This page concerns the STAS/SEC14 domain-containing protein and a nanobody made to bind it.

Target sequence: MNLNPPHNLPSNFKLEKVLETNIGIIYFYGNIVVVEAKEGTTVSHKSGFSTLLQGLAYLGTKPWVYIAHRVQSYSVKPTDYKYLNKVTTLKAMVVVAYSDIARSNAELESKFCKKPFAVFDDLTLAAIWGKQFIK

Starting nanobody, numbered sequentially along the chain: QVQLVEYGGGSVQAGGYLRLSCVASGSTSSILATGWYRQAPGKERELVASINPEGFIDYADSVKGRFTISRDNAKNTVYLQMNSLKPEDTAVYYCAALSLRNRIVLYWGQGTQVTVSS

A model of the two together, with the target as the first chain:
């Protein structure tokens, strides 16, 4: 049975899995992974490792793209990108944010990420951009 | 490298209990999180519970209140106590560890069968 997707993405992005975690909800559109963290959450390495374990357990060795869909305000400590940089199956990072301030903050975060990194205000454009890195 | 071996699987009647052990060896100081997964025939592998070295714990909703994950740091062992077992808990149970040395790697055990009879 197909899941009912909460995002208005083109039909070629099929929602295959949803994980509800302590930091928020993870939506797997195949290898395009959309993460929506709870408002006011500071994602920490302590709680984030359990979430990363769950994501990698599902994805296996498949290449993937991480889309931080910041519908609500949350942040990632720039120094925690050192862990994501060491995930070899992660091929690109994308931030989707809906204010100039949030996008400016994401551009600062990009300085700590060694993967291809982009910032958008549109989830469909983010998914299309990210898909080029996972064929 | 990290090696994981599961112990404690077997057959039990509904309402019974089992305790699984996941013994880690090798570069165990590099483990960032350990989890129990299960896979029933024809179903996807699903998370049951996870624990990190500092004791942060997460459970699947289907096992909350019945299963307890714990860690013995001296033995490099993570346990899953399974109480009030149901036939739908029948699955192969796998231990998984997220490890960091120079790269993030996910290691899996070989699995242990749990069978719950009605």

The structures and binding effects described here were all computed, none were measured, and they should not be read as experimental results.

## Arg103Pro

Against the running best, at this point the starting design, Arg103Pro was predicted to leave a poorer binder. Residue 103 sits in the binder's CDR3, where the arginine packed against the target's Thr88. Proline kept that contact, and the neighboring Ile104 even gained packing on the target's Tyr83. The contacts therefore don't account for the loss. Proline's rigidity may have suited the loop badly. The starting design stayed the running best.

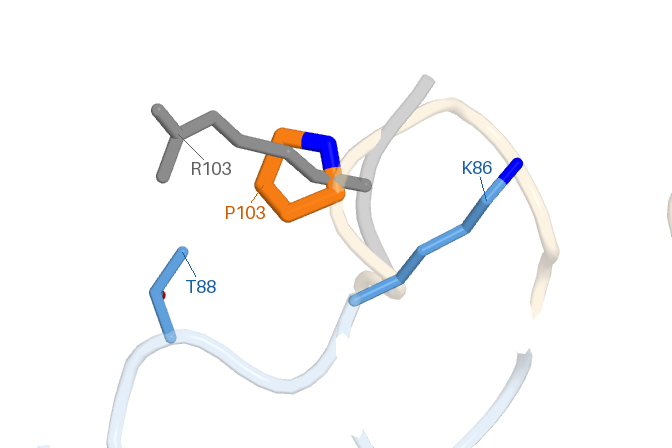
Arg103Pro beside the target's Lys86 and Thr88, with the old side chain in gray, the new one in orange and the target's residues in blue. Dashes in these pictures mark polar contacts in a single prediction; the text follows the consensus of the predictions, so the two can differ.

## Ile104Leu

With the running best as the baseline, Ile104Leu was predicted to lower affinity for the target. Ile104, also in CDR3, packed on the target's Lys86 and Val87 and shared a backbone-to-backbone hydrogen bond with Lys86. The leucine kept that bond and the packing on Val87 but lost the packing on Lys86, and the binder's Leu98 lost its contact with Phe49. Leucine is as greasy as isoleucine but shaped differently, so the likely problem was fit. The mutation was not carried forward.

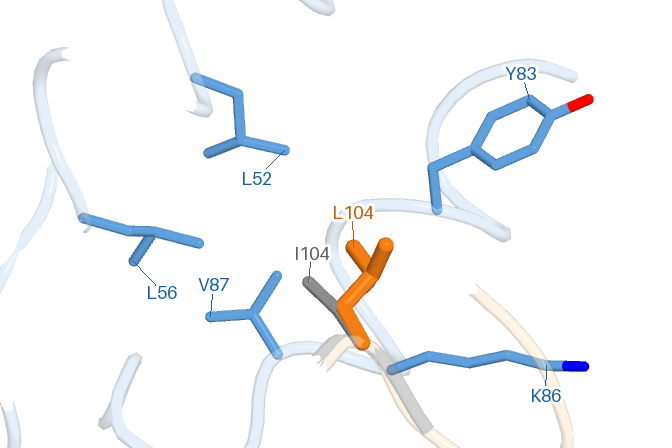
Ile104Leu with the target's Leu52, Leu56, Tyr83, Lys86 and Val87.

## Asn52Tyr + Asp58Gln + Asn102Phe

Change: Asn52Tyr + Asp58Gln + Asn102Phe. Predicted effect on the binder's hold on the target: looser. In CDR2, Asn52 made a side-chain hydrogen bond to the backbone of the target's Lys46. Tyr52 kept it and added packing on Lys46. Gln58 formed hydrogen bonds to the target's Ser50 and Gln54, which Asp58 had only brushed. In CDR3, Phe102 made no more of Lys86 than Asn102 had. Elsewhere, the binder's Tyr37 lost its packing on Leu53, and its Ser50 lost a hydrogen bond to the target's own Ser50. The two bulky aromatic residues may have disturbed the fit, but the trio can't be separated. The running best was unchanged.

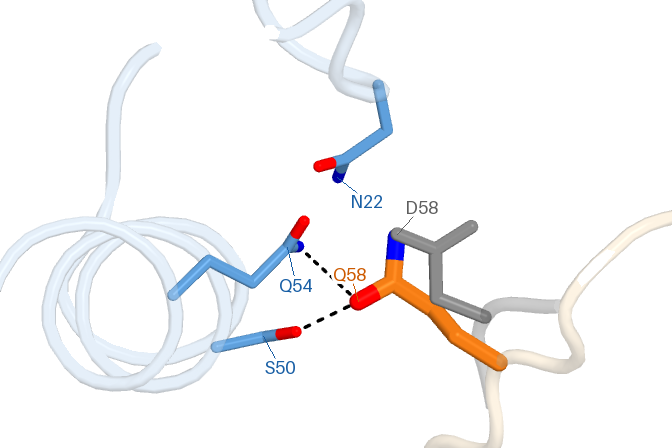
Asp58Gln, one of the three mutations, with the target's Asn22, Ser50 and Gln54.

## Leu98Lys

With Leu98Lys, the binder was predicted to hold the target far less firmly. Leu98 lies in CDR3 and packed on three greasy target residues, Phe49, Leu52 and Leu53. No reliable placement was obtained for the lysine, so its contacts can't be described. A positive charge is a poor match for such an oily patch, which probably explains the large drop. Leu98 stayed.

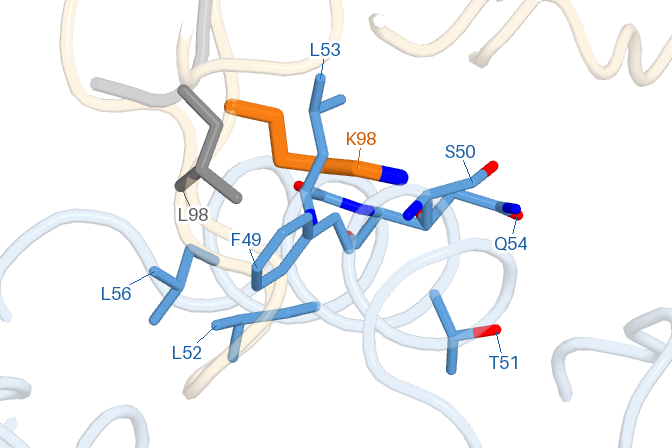
Leu98Lys, laid onto the earlier design's pose, with the target's Phe49, Ser50, Thr51, Leu52, Leu53, Gln54 and Leu56.

## Glu54Asp

Against the running best, Glu54Asp was predicted to leave a better binder. Glu54, in CDR2, packed on the target's Lys46 and formed a salt bridge with it. Aspartate has the same charge on a shorter side chain, and in the model it only grazed Lys46, with the salt bridge gone. The contacts argue against the gain rather than for it, so the reason remains open. This mutant became the running best, and Asp54 was carried forward.

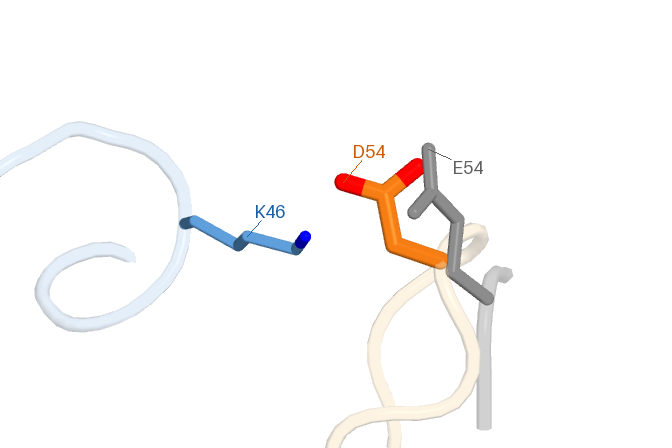
Glu54Asp with the target's Lys46.

## Asp58Glu

With the running best as the baseline, Asp58Glu was predicted to raise affinity for the target. In the new running best, the CDR2 residue Asp58 made hydrogen bonds to the target's Ser50 and Gln54. Glu58 kept both, packed on Asn22 and added a side-chain hydrogen bond to that residue's backbone. The longer acid probably helped by reaching further while keeping the polar contacts. Glu58 joined Asp54 in the running best.

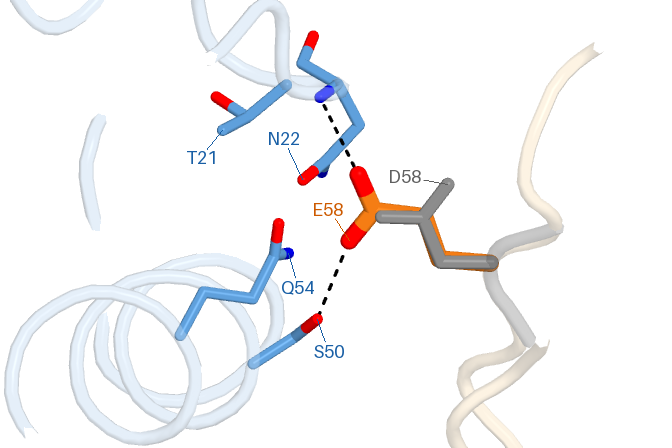
Asp58Glu with the target's Thr21, Asn22, Ser50 and Gln54.

## Thr34Met

Change: Thr34Met. Predicted effect on the binder's hold on the target: much looser. Thr34 is in CDR1 and made only slight contact with the target's Leu53. Methionine did no more, so the listed contacts don't explain so large a loss. Its greater bulk may have been hard to accommodate. Thr34 was kept.

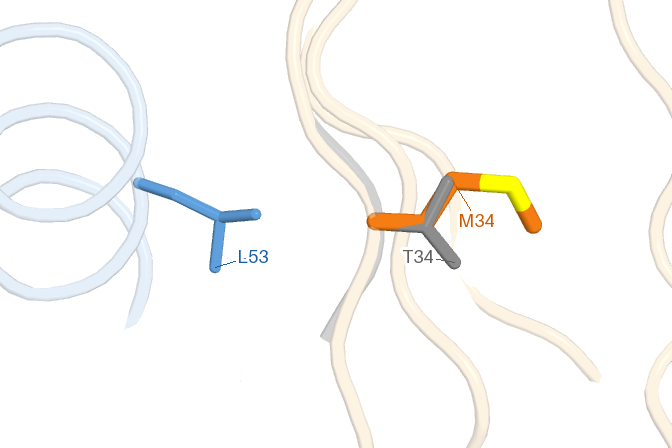
Thr34Met with the target's Leu53.

## Ile57Thr

With Ile57Thr, the binder was predicted to hold the target about as firmly as before. Ile57, in CDR2, had no lasting contact with the target, and neither did the threonine. The binder's Leu106 gained packing on the target's Leu53, with no clear benefit. A position this remote from the target can plausibly take either a greasy or a polar residue. The running best kept Ile57.

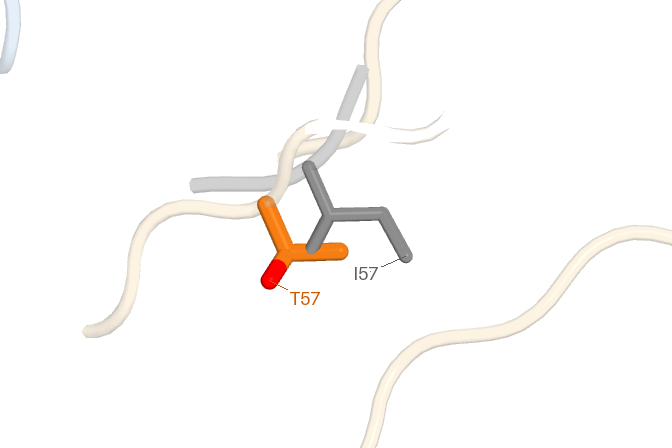
Ile57Thr, with no target residue close enough to be drawn.

## Ser50Thr + Ala96Phe + Ile104Leu

Against the running best, Ser50Thr + Ala96Phe + Ile104Leu was predicted to leave a far poorer binder. The CDR2 residue Ser50 lost its hydrogen bond to the target's Ser50 on becoming threonine, which just touched Leu53. In CDR3, Phe96 packed on Leu53, where Ala96 had made only slight contact, and Leu104 kept the isoleucine's contacts with Lys86 and Val87. Around them, Leu32 moved its packing from Phe49 to Tyr83, Asn52 exchanged its hydrogen bond to the Lys46 backbone for packing on Phe49, Phe56 lost Asn22, and Glu44 added packing on Lys17. The much larger Phe96 may have forced some of this rearrangement, but no single mutation can be blamed. None was kept.

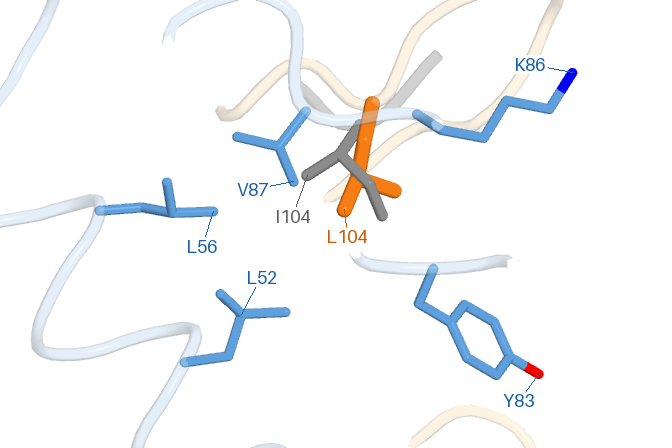
Ile104Leu, one of the three mutations, with the target's Leu52, Leu56, Tyr83, Lys86 and Val87.

## Pro53Ser

With the running best as the baseline, Pro53Ser was predicted to keep affinity for the target at about the same level. Pro53, in CDR2, made no stable contact with the target, and Ser53 came only marginally near Phe49. With so little contact on either side of the change, a neutral result is unsurprising. Pro53 remained in the running best.

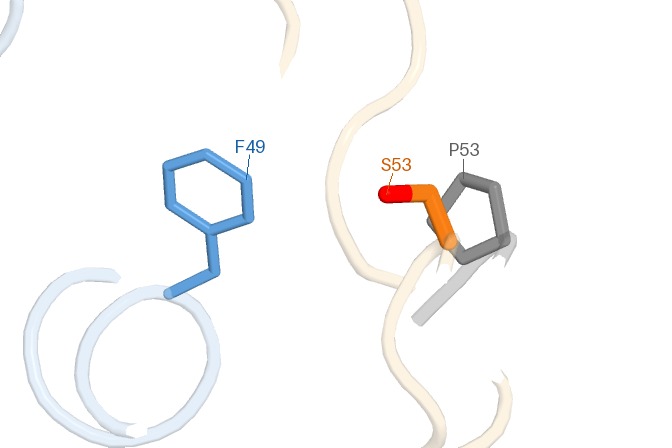
Pro53Ser with the target's Phe49.

## Gly35Arg + Phe56Leu + Leu106Ile

Change: Gly35Arg + Phe56Leu + Leu106Ile. Predicted effect on the binder's hold on the target: far looser. Gly35, in CDR1, had only a slight contact with Leu53. Phe56, in CDR2, packed on Asn22, and Leu106, in CDR3, packed on Leu56 and Ala57. The model placed none of the three replacements reliably. Putting a large, charged arginine where there had been no side chain is the most drastic of the changes, but the result can't be pinned on it. The running best stood.

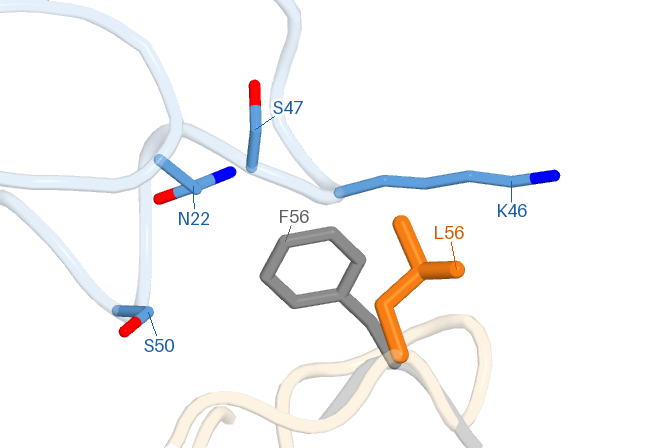
Phe56Leu, one of the three mutations, laid onto the earlier design's pose with the target's Asn22, Lys46, Ser47 and Ser50.

## Asn102Pro

With Asn102Pro, the binder was predicted to hold the target less firmly. Asn102, in CDR3, lightly touched the target's Lys86, and proline did the same. Ile104 gained packing on Leu52 and Tyr83, so contacts alone would not have foretold a loss. Proline's restriction of the loop is a possible cause. Asn102 was retained.

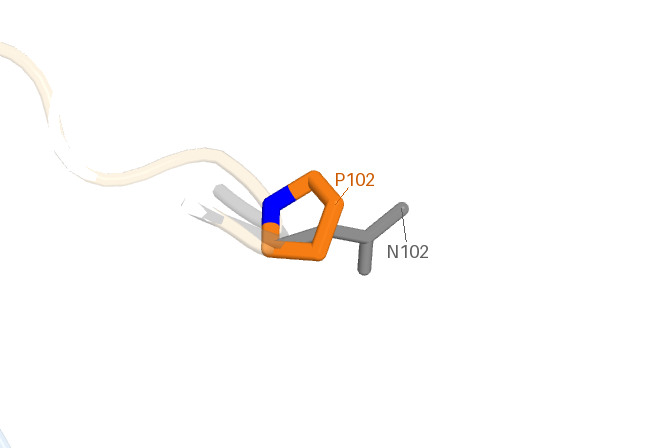
Asn102Pro, with no target residue close enough to be drawn.

## Leu32Trp + Ser50Arg + Phe56Asn

Against the running best, Leu32Trp + Ser50Arg + Phe56Asn was predicted to leave a much poorer binder. The mutant gave up Leu32 in CDR1, which packed on Phe49, and two CDR2 residues: Ser50, hydrogen bonded to the target's Ser50, and Phe56, packed on Asn22. None of the new side chains could be placed with confidence. Two became much larger and one swapped an aromatic ring for a small polar group, so a poor fit is likely, though the shares are unknown. All three were dropped.

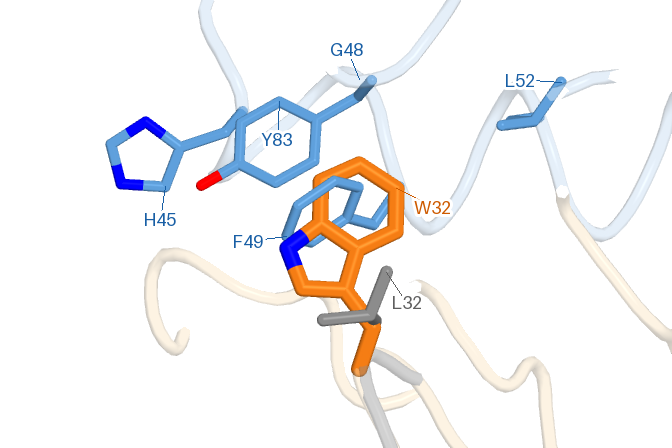
Leu32Trp, one of the three mutations, laid onto the earlier design's pose with the target's His45, Gly48, Phe49, Leu52 and Tyr83.

## Ala33Ile

With the running best as the baseline, Ala33Ile was predicted to lower affinity for the target sharply. Ala33, in CDR1, packed on the target's Phe49. The isoleucine had no dependable placement. It is just as greasy but considerably larger, which suggests that space is short here. Ala33 stayed.

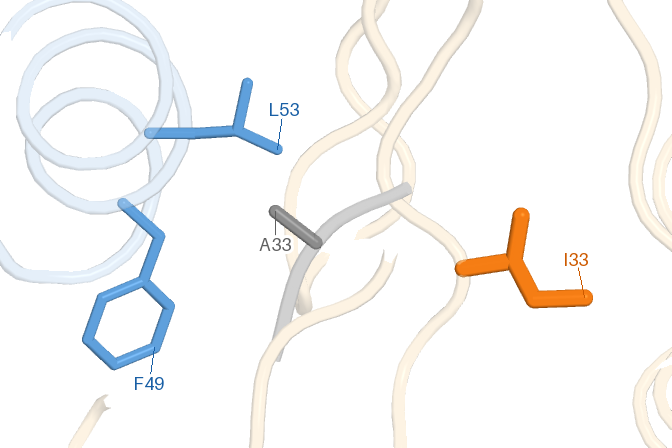
Ala33Ile, laid onto the earlier design's pose, with the target's Phe49 and Leu53.

## Asn52Met

Change: Asn52Met. Predicted effect on the binder's hold on the target: far looser. This CDR2 mutation removed the side-chain hydrogen bond from Asn52 to the backbone of Lys46. Met52 packed on Lys46 and Phe49 instead, and Leu106 gained packing on Leu53. The added greasy contact apparently did not make up for the lost hydrogen bond. Asn52 was kept.

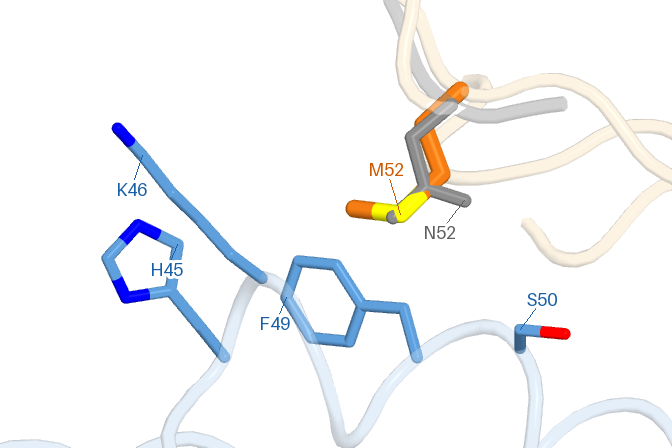
Asn52Met with the target's His45, Lys46, Phe49 and Ser50.

## Ser29Phe + Arg103Asp + Val105Thr

With Ser29Phe + Arg103Asp + Val105Thr, the binder was predicted to hold the target more firmly. Residue 29, in CDR1, and residue 105, in CDR3, had no stable target contact before or after. Asp103 packed on Thr88, as Arg103 had. Nearby, Ala33 and Leu106 gained packing on Leu53 and Ile104 gained Tyr83, while Leu100 lost Tyr83. Removing a positive charge from the neighborhood of Lys86 may have helped, but the gain belongs to the trio as a whole. All three mutations entered the running best.

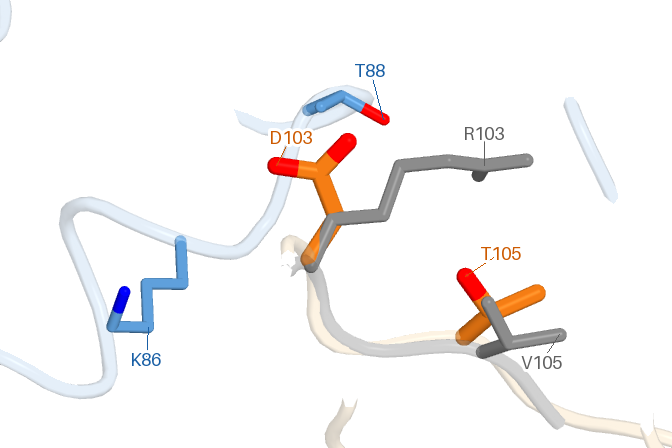
Arg103Asp and Val105Thr with the target's Lys86 and Thr88.

## Asp103Thr

Against the running best, Asp103Thr was predicted to leave the binder about unchanged. Threonine packed on Thr88 just as the aspartate had. The two side chains are similar in size and both polar, so a negative charge at 103 seems not to be essential. The running best kept Asp103.

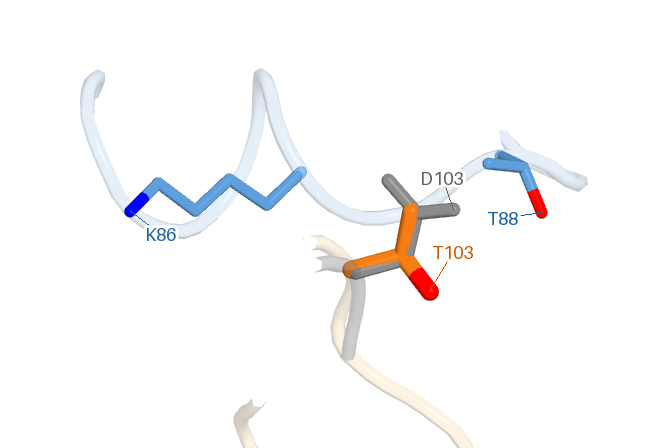
Asp103Thr with the target's Lys86 and Thr88.

## Final design

The overall best was the Ser29Phe + Arg103Asp + Val105Thr mutant, which also carried Glu54Asp and Asp58Glu. Its hold on the target was predicted to be far stronger than that of the starting design.

Final sequence: QVQLVEYGGGSVQAGGYLRLSCVASGSTFSILATGWYRQAPGKERELVASINPDGFIEYADSVKGRFTISRDNAKNTVYLQMNSLKPEDTAVYYCAALSLRNDITLYWGQGTQVTVSS

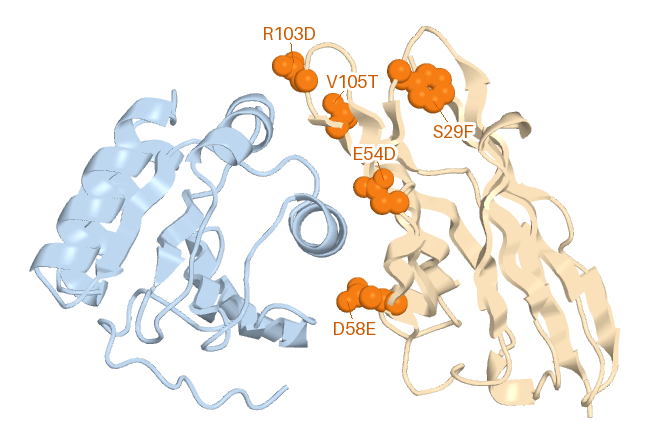
The whole final complex, with the target in pale blue, the binder in pale orange and the side chains that differ from the start as orange spheres.

## What this target wants from a binder

The predictions favor a greasy center closely matched to the target's Phe49, Leu52, Leu53, Leu56 and Ala57. Leu98 should stay greasy, since lysine there was predicted to be very costly. Ala33 and Thr34 should stay small. Leu32 and Leu106 also pack here, but were changed only in combinations that did badly, so their own needs are less certain.

Around that center, the predictions favor polar side chains that keep their hydrogen bonds. Asn52 should go on reaching the Lys46 backbone. Ser50 is best left alone, though it too was tested only in groups. Position 58 favors glutamate over aspartate, and position 54 the reverse, for reasons the contacts don't show.

In CDR3, Ile104 is preferred to leucine, and proline is best avoided at 102 and 103. Aspartate and threonine look equivalent at 103 in the final setting. Positions 53 and 57 tolerated the single changes tried, so they offer freedom but little expected gain.